Q: What are the target and the starting design, and how do they sit together?

A: The target is molybdenum cofactor biosynthesis protein MoaE from a Vulcanimicrobiota bacterium: MNSVLELVDIVYEPIDPGRLEATRRPCDGAAVTFFGRVRGYADDARSIAALSYESYEPMARAELGAIAREARERYGDVNVAIVHRVGDVLPGEISVGIVVSAAHRAAAFDACRYAIEEVKRRAPIWKKERYADGASAWKENSAP

The starting design is a 64-residue minibinder: MSEFNRILRENLEEIRKSPKIQELVMRIREKRRALGIVGGDLSEEDRKELEEMVKEFKEARKKQ

Modelled complex:
Amino acid sequence: MNSVLELVDIVYEPIDPGRLEATRRPCDGAAVTFFGRVRGYADDARSIAALSYESYEPMARAELGAIAREARERYGDVNVAIVHRVGDVLPGEISVGIVVSAAHRAAAFDACRYAIEEVKRRAPIWKKERYADGASAWKENSAP
Amino acid sequence: MSEFNRILRENLEEIRKSPKIQELVMRIREKRRALGIVGGDLSEEDRKELEEMVKEFKEARKKQ
Repeated sequence: MNSVLELVDIVYEPIDPGRLEATRRPCDGAAVTFFGRVRGYADDARSIAALSYESYEPMARAELGAIAREARERYGDVNVAIVHRVGDVLPGEISVGIVVSAAHRAAAFDACRYAIEEVKRRAPIWKKERYADGASAWKENSAP
Repeated sequence: MSEFNRILRENLEEIRKSPKIQELVMRIREKRRALGIVGGDLSEEDRKELEEMVKEFKEARKKQ
């Protein structure tokens, strides 16, 4: 227990990068951070007013936990923190934050890439783009 | 996985209000994980059971 600092969470408040960075262990010489931020414009150039994230949180938490554990199984002694925000997230704000720390950079990069791809593939977290003109559309997670 | 998560999204309010549906969702997830299934479509059996339980819940609420 004392050798694992797993942080997985679904939050409604703005994501605090410091909370994620605090999971770094004394033995970790490297950390890789991924932030997904809400863009100001959609792929079709429409102005985004907000992304509305919905989730079935009990399953989302279970998936985030499973992903963090899988990263450790695949890439060795890494520490993984994953926090996803739900509710209305404005342009420029962080919707998902991942910090992976490890002794060395290769494992940190590999585990971080694995984590974000699996979150987007597996977690029951959905986004609806809301546009300045009042229209909205549910969006699938993008390709890598 | 997109089918399972699509059904969850479409019925989220019903799921949140029904402990029985919540238990079914998590049982389906755990069964799939035990079989190594991380994406793809639900089995016909699981889809039918989930959809029927949601339908029954919706119908029960209409009669209030």

All structures here are predictions, and every effect on binding is calculated rather than measured. The binder's first helix lies across target Y56, M59, P124 and W126. Its second helix reaches target Y56, M59, E63 and E70, and a following loop rests against target R121 and R122.

Q: What does the replacement R16S do?

A: It brings a predicted loss. In the first helix, arginine hydrogen-bonds to the backbone of target S55; serine, probably too short, makes no steady contact.

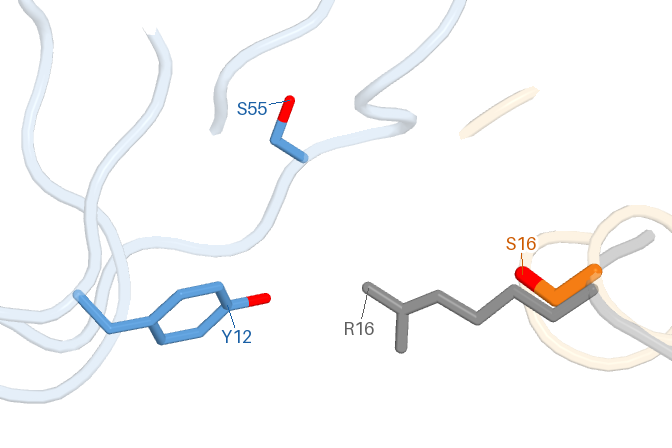
R16S near target Y12 and S55, with the old side chain gray, the new orange and target residues blue. Only one of the repeated predictions is pictured each time, with dashes for its possible hydrogen bonds; a bond that most other predictions lack is treated as absent in the text.

Q: And N5Q with R33N?

A: The pair scores above the start and becomes the incumbent. Glutamine keeps asparagine's hydrogen bonds to the target backbone at R122 and A123, adding bonds to R121 and W126. N33 gives up a salt bridge with target E70 but escapes the like charge of R122. Either replacement could be responsible.

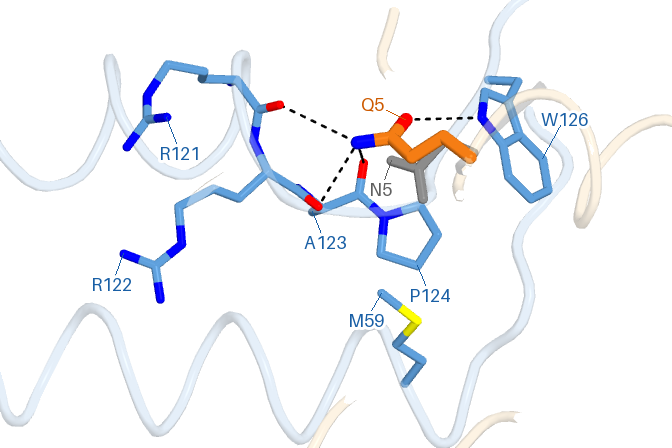
N5Q beside target R121 to P124 and W126.

Q: What about Q22G, in the second helix?

A: The predicted effect is positive, so it is carried forward. The contacts don't explain why: both residues only graze target Y56, and binder Q5 stops packing on target P124.

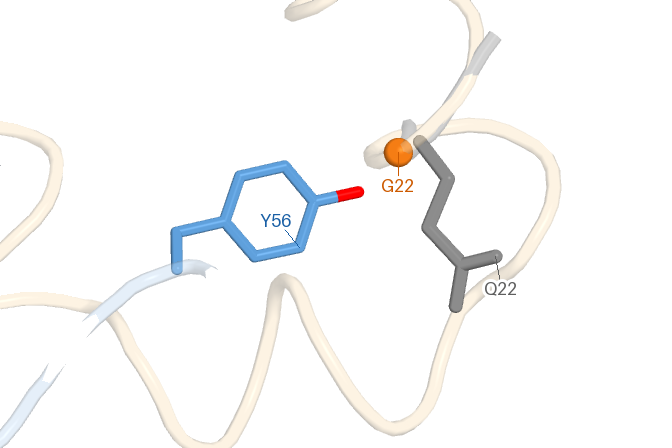
Q22G near target Y56.

Q: How do F4L, L12F, R16D and V25T fare together?

A: They score far below the incumbent. L4 still meets target M59, but F12 loses W126, D16 loses the S55 hydrogen bond, and the more polar T25 hardly reaches Y56. The blame cannot be divided.

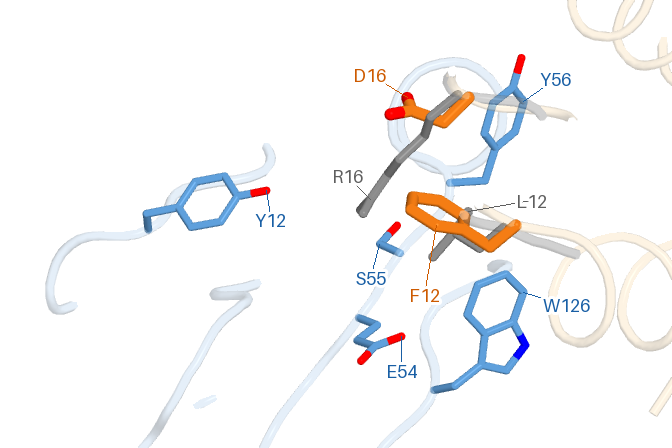
L12F and R16D near target S55, Y56 and W126.

Q: What comes of Q5L, R32Q, N33R and V38I?

A: A predicted gain, and all four enter the incumbent. L5 trades hydrogen bonds for packing on target R122, A123 and P124, a loop that may suit a nonpolar neighbor. The restored R33 forms a salt bridge with target E63. I38 keeps valine's packing on R122, and its backbone hydrogen-bonds to R121. Position 32 has no steady contact either way. No replacement can claim the credit alone.

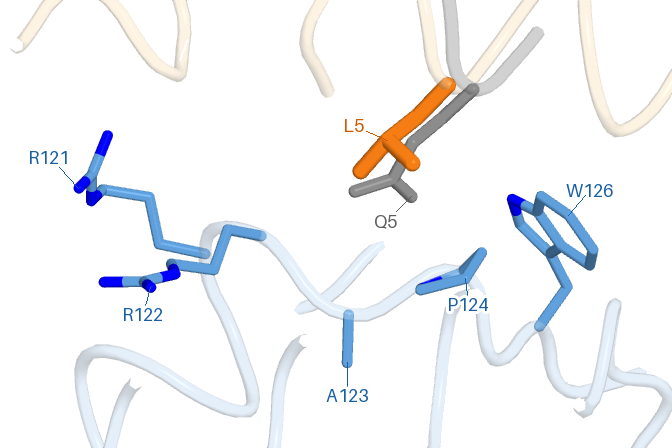
Q5L beside target R121 to P124 and W126.

Q: How about M1E with M26K?

A: The predicted loss is large, and the binder shifts. M1 packs on target W126 and E140, and M26 on Y56, P58 and M59; neither charged substitute holds a contact. These largely nonpolar surfaces probably favor methionine.

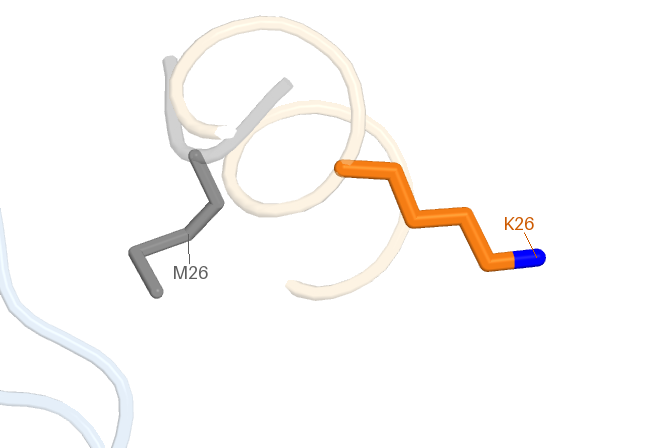
M26K, with the old binder overlaid on the new pose and no target residue near enough to draw.

Q: And M1E with L5I?

A: This pair scores below the incumbent. E1 hydrogen-bonds to target W126 but loses methionine's packing and its backbone bond to E140. Branched I5 keeps target P124 and gains W126, leaving R122 and A123. The milder loss suggests that M26K adds to the harm in the previous step.

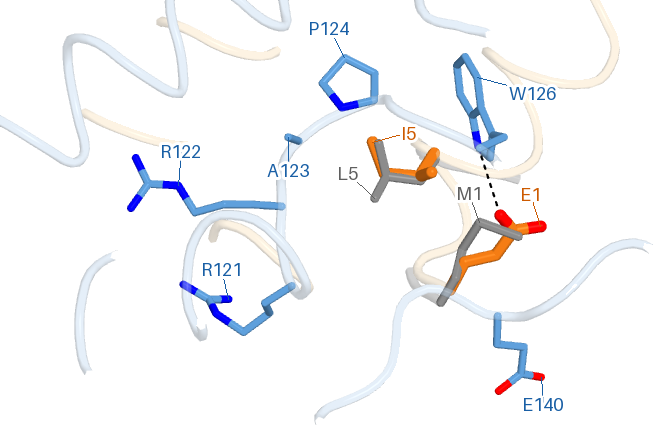
L5I and M1E near target P124, W126 and E140.

Q: What happens with L5W and R29I?

A: They are predicted to be very harmful, and no reliable pose emerges. Tryptophan may crowd leucine's place on the target loop, while isoleucine cannot supply arginine's salt bridge to target E63 or its hydrogen bond to the R122 backbone.

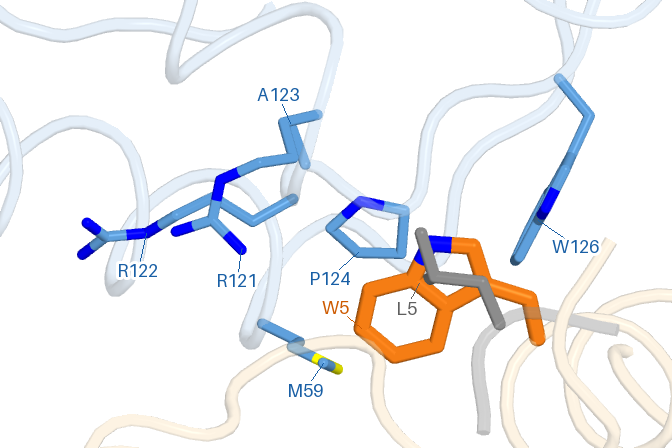
L5W with target M59, R121 to P124 and W126.

Q: What of M1F with L5K?

A: The predicted effect is strongly negative. F1 meets target R122 instead of W126 and E140. K5 hydrogen-bonds to the target's A123 backbone but no longer packs on R122, and binder R29 and I38 lose their hydrogen bonds to that loop. Extra positive charge near the target's arginines may be unwelcome.

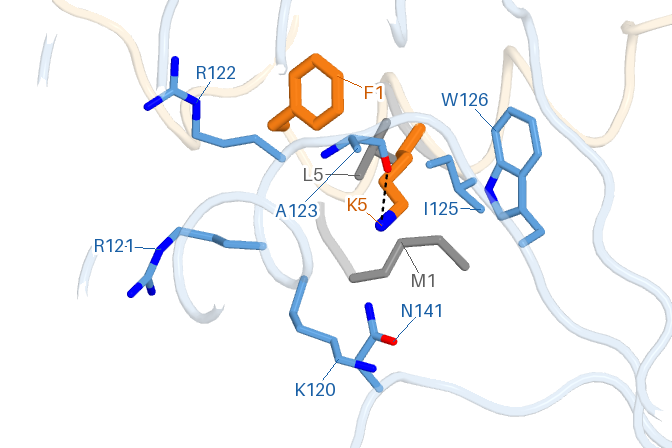
L5K and M1F near target R122, A123 and W126.

Q: Does L5E behave differently?

A: It too scores far below the incumbent. The binder shifts, and glutamate lies on target Y56, away from R122, A123 and P124. Leucine's uncharged packing apparently helps hold the helix in place.

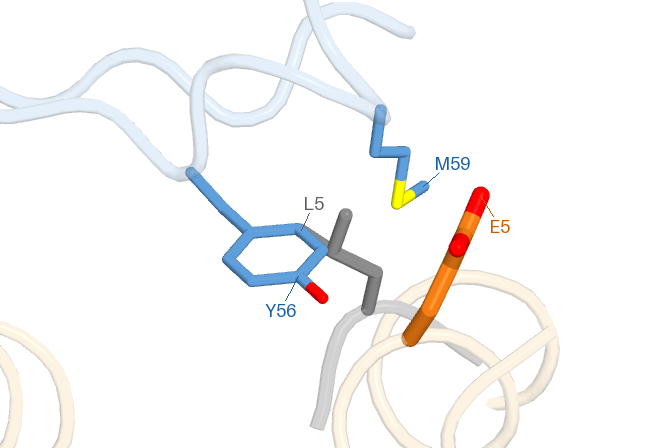
L5E near target Y56 and M59, with the old binder overlaid on the new pose.

Q: What do V25A and R29H give?

A: A large predicted loss. Alanine drops valine's contact with target Y56 and only brushes M59. Histidine still packs on M59 and hydrogen-bonds to E63, but lacks arginine's salt bridge and its bond to the R122 backbone. Both may simply be too short.

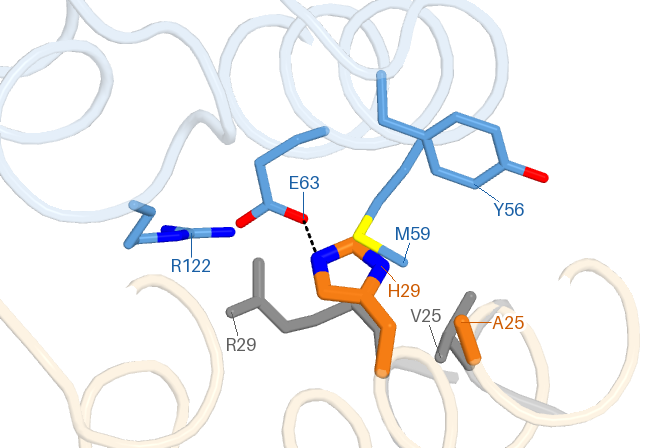
R29H and V25A near target Y56, M59, E63 and R122.

Q: How does L8Y score?

A: Far below the incumbent. Tyrosine packs on target M59 and W126 as leucine does, but binder F4 loses M59 and binder R9 loses target W138. The larger ring may nudge the first helix away.

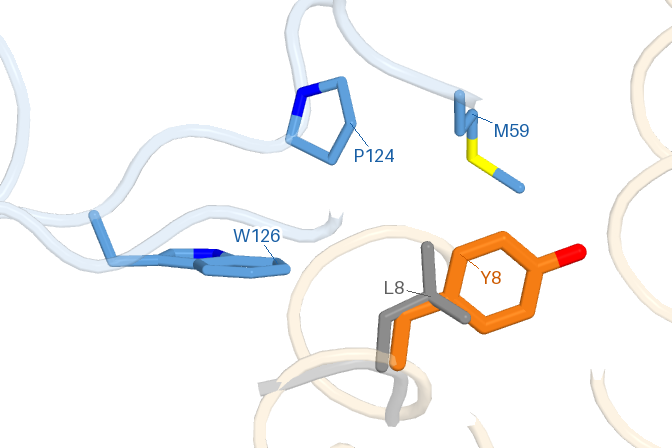
L8Y beside target M59, P124 and W126.

Q: And L12A, one turn along?

A: It is predicted to be harmful. Leucine spans target Y56 and W126, whereas alanine holds neither, and binder R16 also loses Y56. These rings seem to need a sizable nonpolar partner.

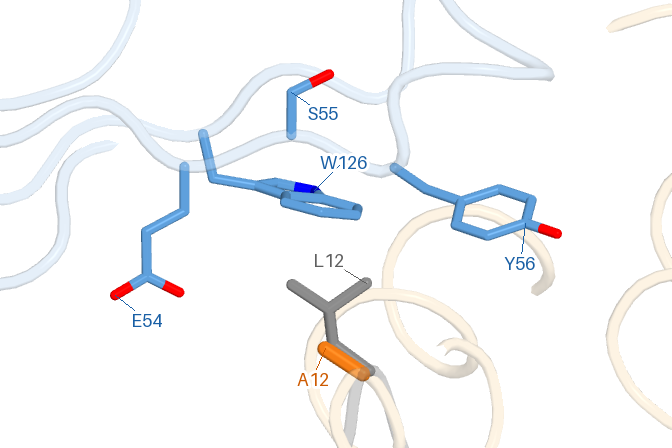
L12A near target Y56 and W126.

Q: What about L8F, G22H, R33E and I38E?

A: The predicted loss is large, with no trustworthy pose to interpret. F8 adds bulk where leucine meets target M59 and W126, and H22 adds a ring near Y56. E33 would replace a salt bridge to target E63 with like charge, and E38 puts a charge where isoleucine packs on R122. Any could contribute.

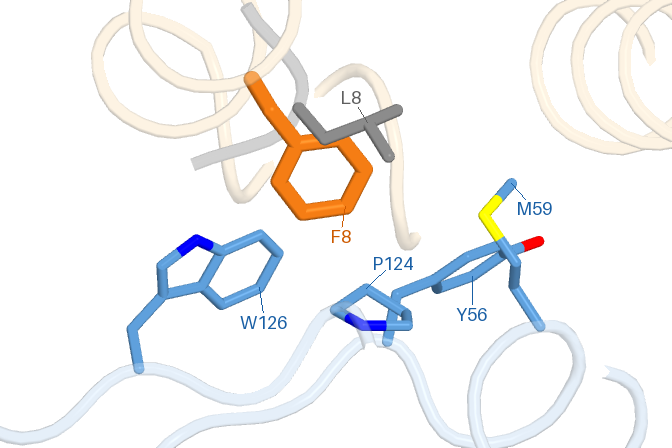
L8F near target M59 and W126, with the variant overlaid on the earlier design's pose.

Q: What does R29Y do?

A: Its predicted effect is strongly negative. Tyrosine packs on target M59, A62 and E63 and hydrogen-bonds to E63, yet the salt bridge and the R122 backbone bond disappear. Binder M1, L5 and R16 also lose contacts. Arginine's charge and reach probably matter together.

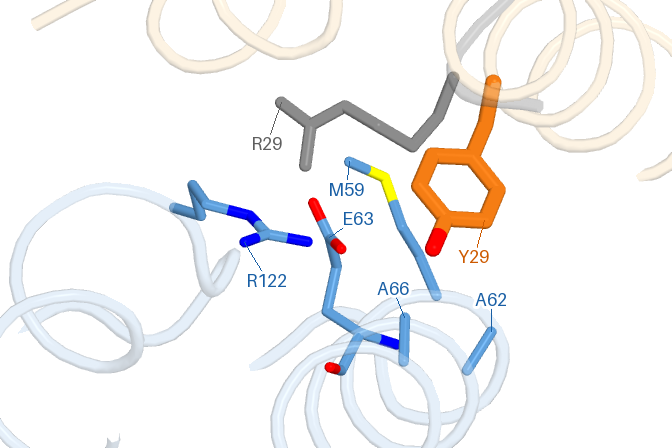
R29Y among target M59, A62, E63, A66 and R122.

Q: How does F4W fare?

A: It is predicted to be very harmful. Phenylalanine packs on target M59, which tryptophan scarcely touches, although binder L5 gains a backbone hydrogen bond to target W126. The larger ring presumably fits poorly.

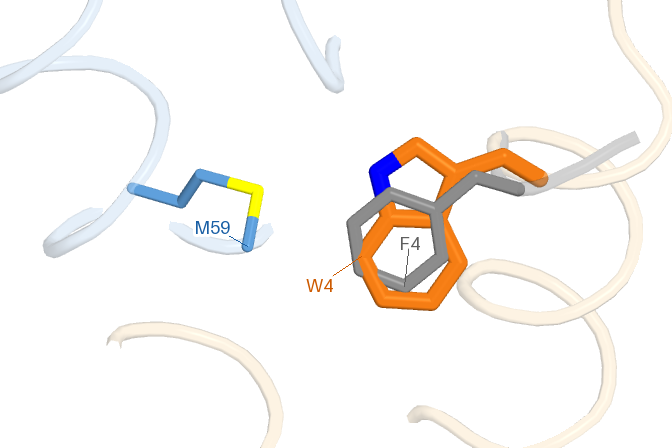
F4W beside target M59.

Q: And R16S with V25I?

A: The step scores below the incumbent. Serine loses the bond to target S55 and most contact with Y56; isoleucine keeps Y56 but loses M59. Since R16S alone gives a predicted loss earlier, V25I's own effect is unclear.

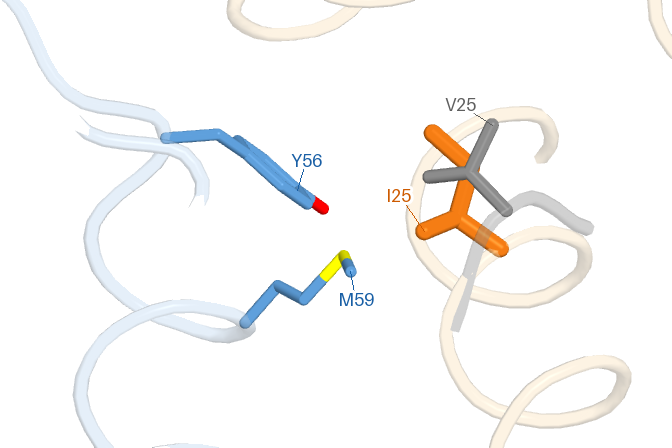
V25I near target Y56 and M59.

Q: What follows from M1T, L12S, R33K and I38D?

A: A large predicted loss. The small, polar T1 and S12 give up packing on target W126, and S12 also leaves Y56. K33 lacks the salt bridge to E63. D38 keeps isoleucine's contacts but brings negative charge near target E63 and E70. These effects cannot be separated.

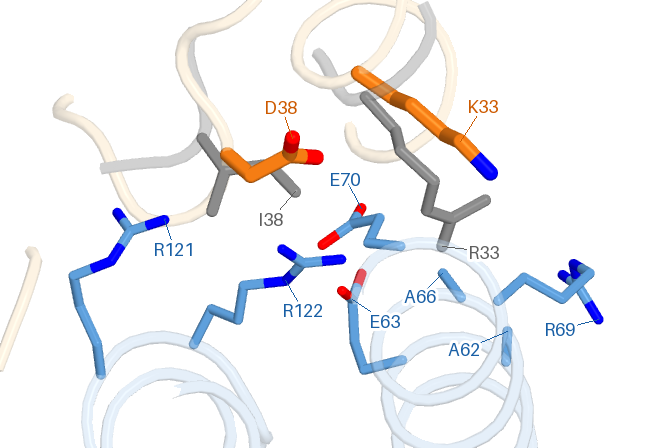
R33K and I38D near target E63, E70, R121 and R122.

Q: Which design comes out best overall?

A: The incumbent from the fifth step, which scores far above the start and has a confidently predicted interface. Its net replacements are N5L, Q22G, R32Q and V38I: MSEFLRILRENLEEIRKSPKIGELVMRIREKQRALGIIGGDLSEEDRKELEEMVKEFKEARKKQ

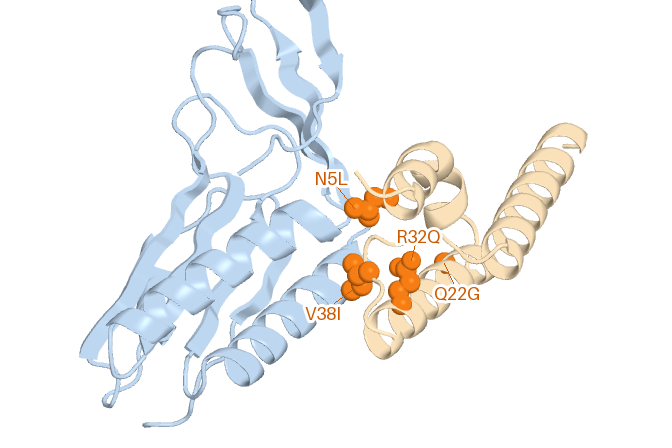
The final complex, target pale blue and binder pale orange, with side chains that differ from the start as orange spheres.

Q: What does this target want from a binder?

A: The predictions favor well-fitted nonpolar side chains over target Y56, M59, P124 and W126. Binder F4, L5, L8 and L12 supply these from the first helix, supported by M1, I15, V25 and M26, although the evidence for M1, V25 and M26 comes only from combined replacements.

Around that core they favor arginines: binder R16 reaching the backbone of target S55, and R29 linking target E63 with the R122 backbone. In the best design, binder R9 also packs on target W126 and W138, R33 pairs with E63, and I38 rests on R122. Glycine is favored over glutamine at binder position 22, for no evident reason.

The predictions argue against tryptophan at binder position 4, glutamate at 5, tyrosine at 8 or 29, and short side chains at 12 or 16. Less certainly, they discourage charge at 1 and 26, lysine at 5, and acidic residues near target E63 and E70.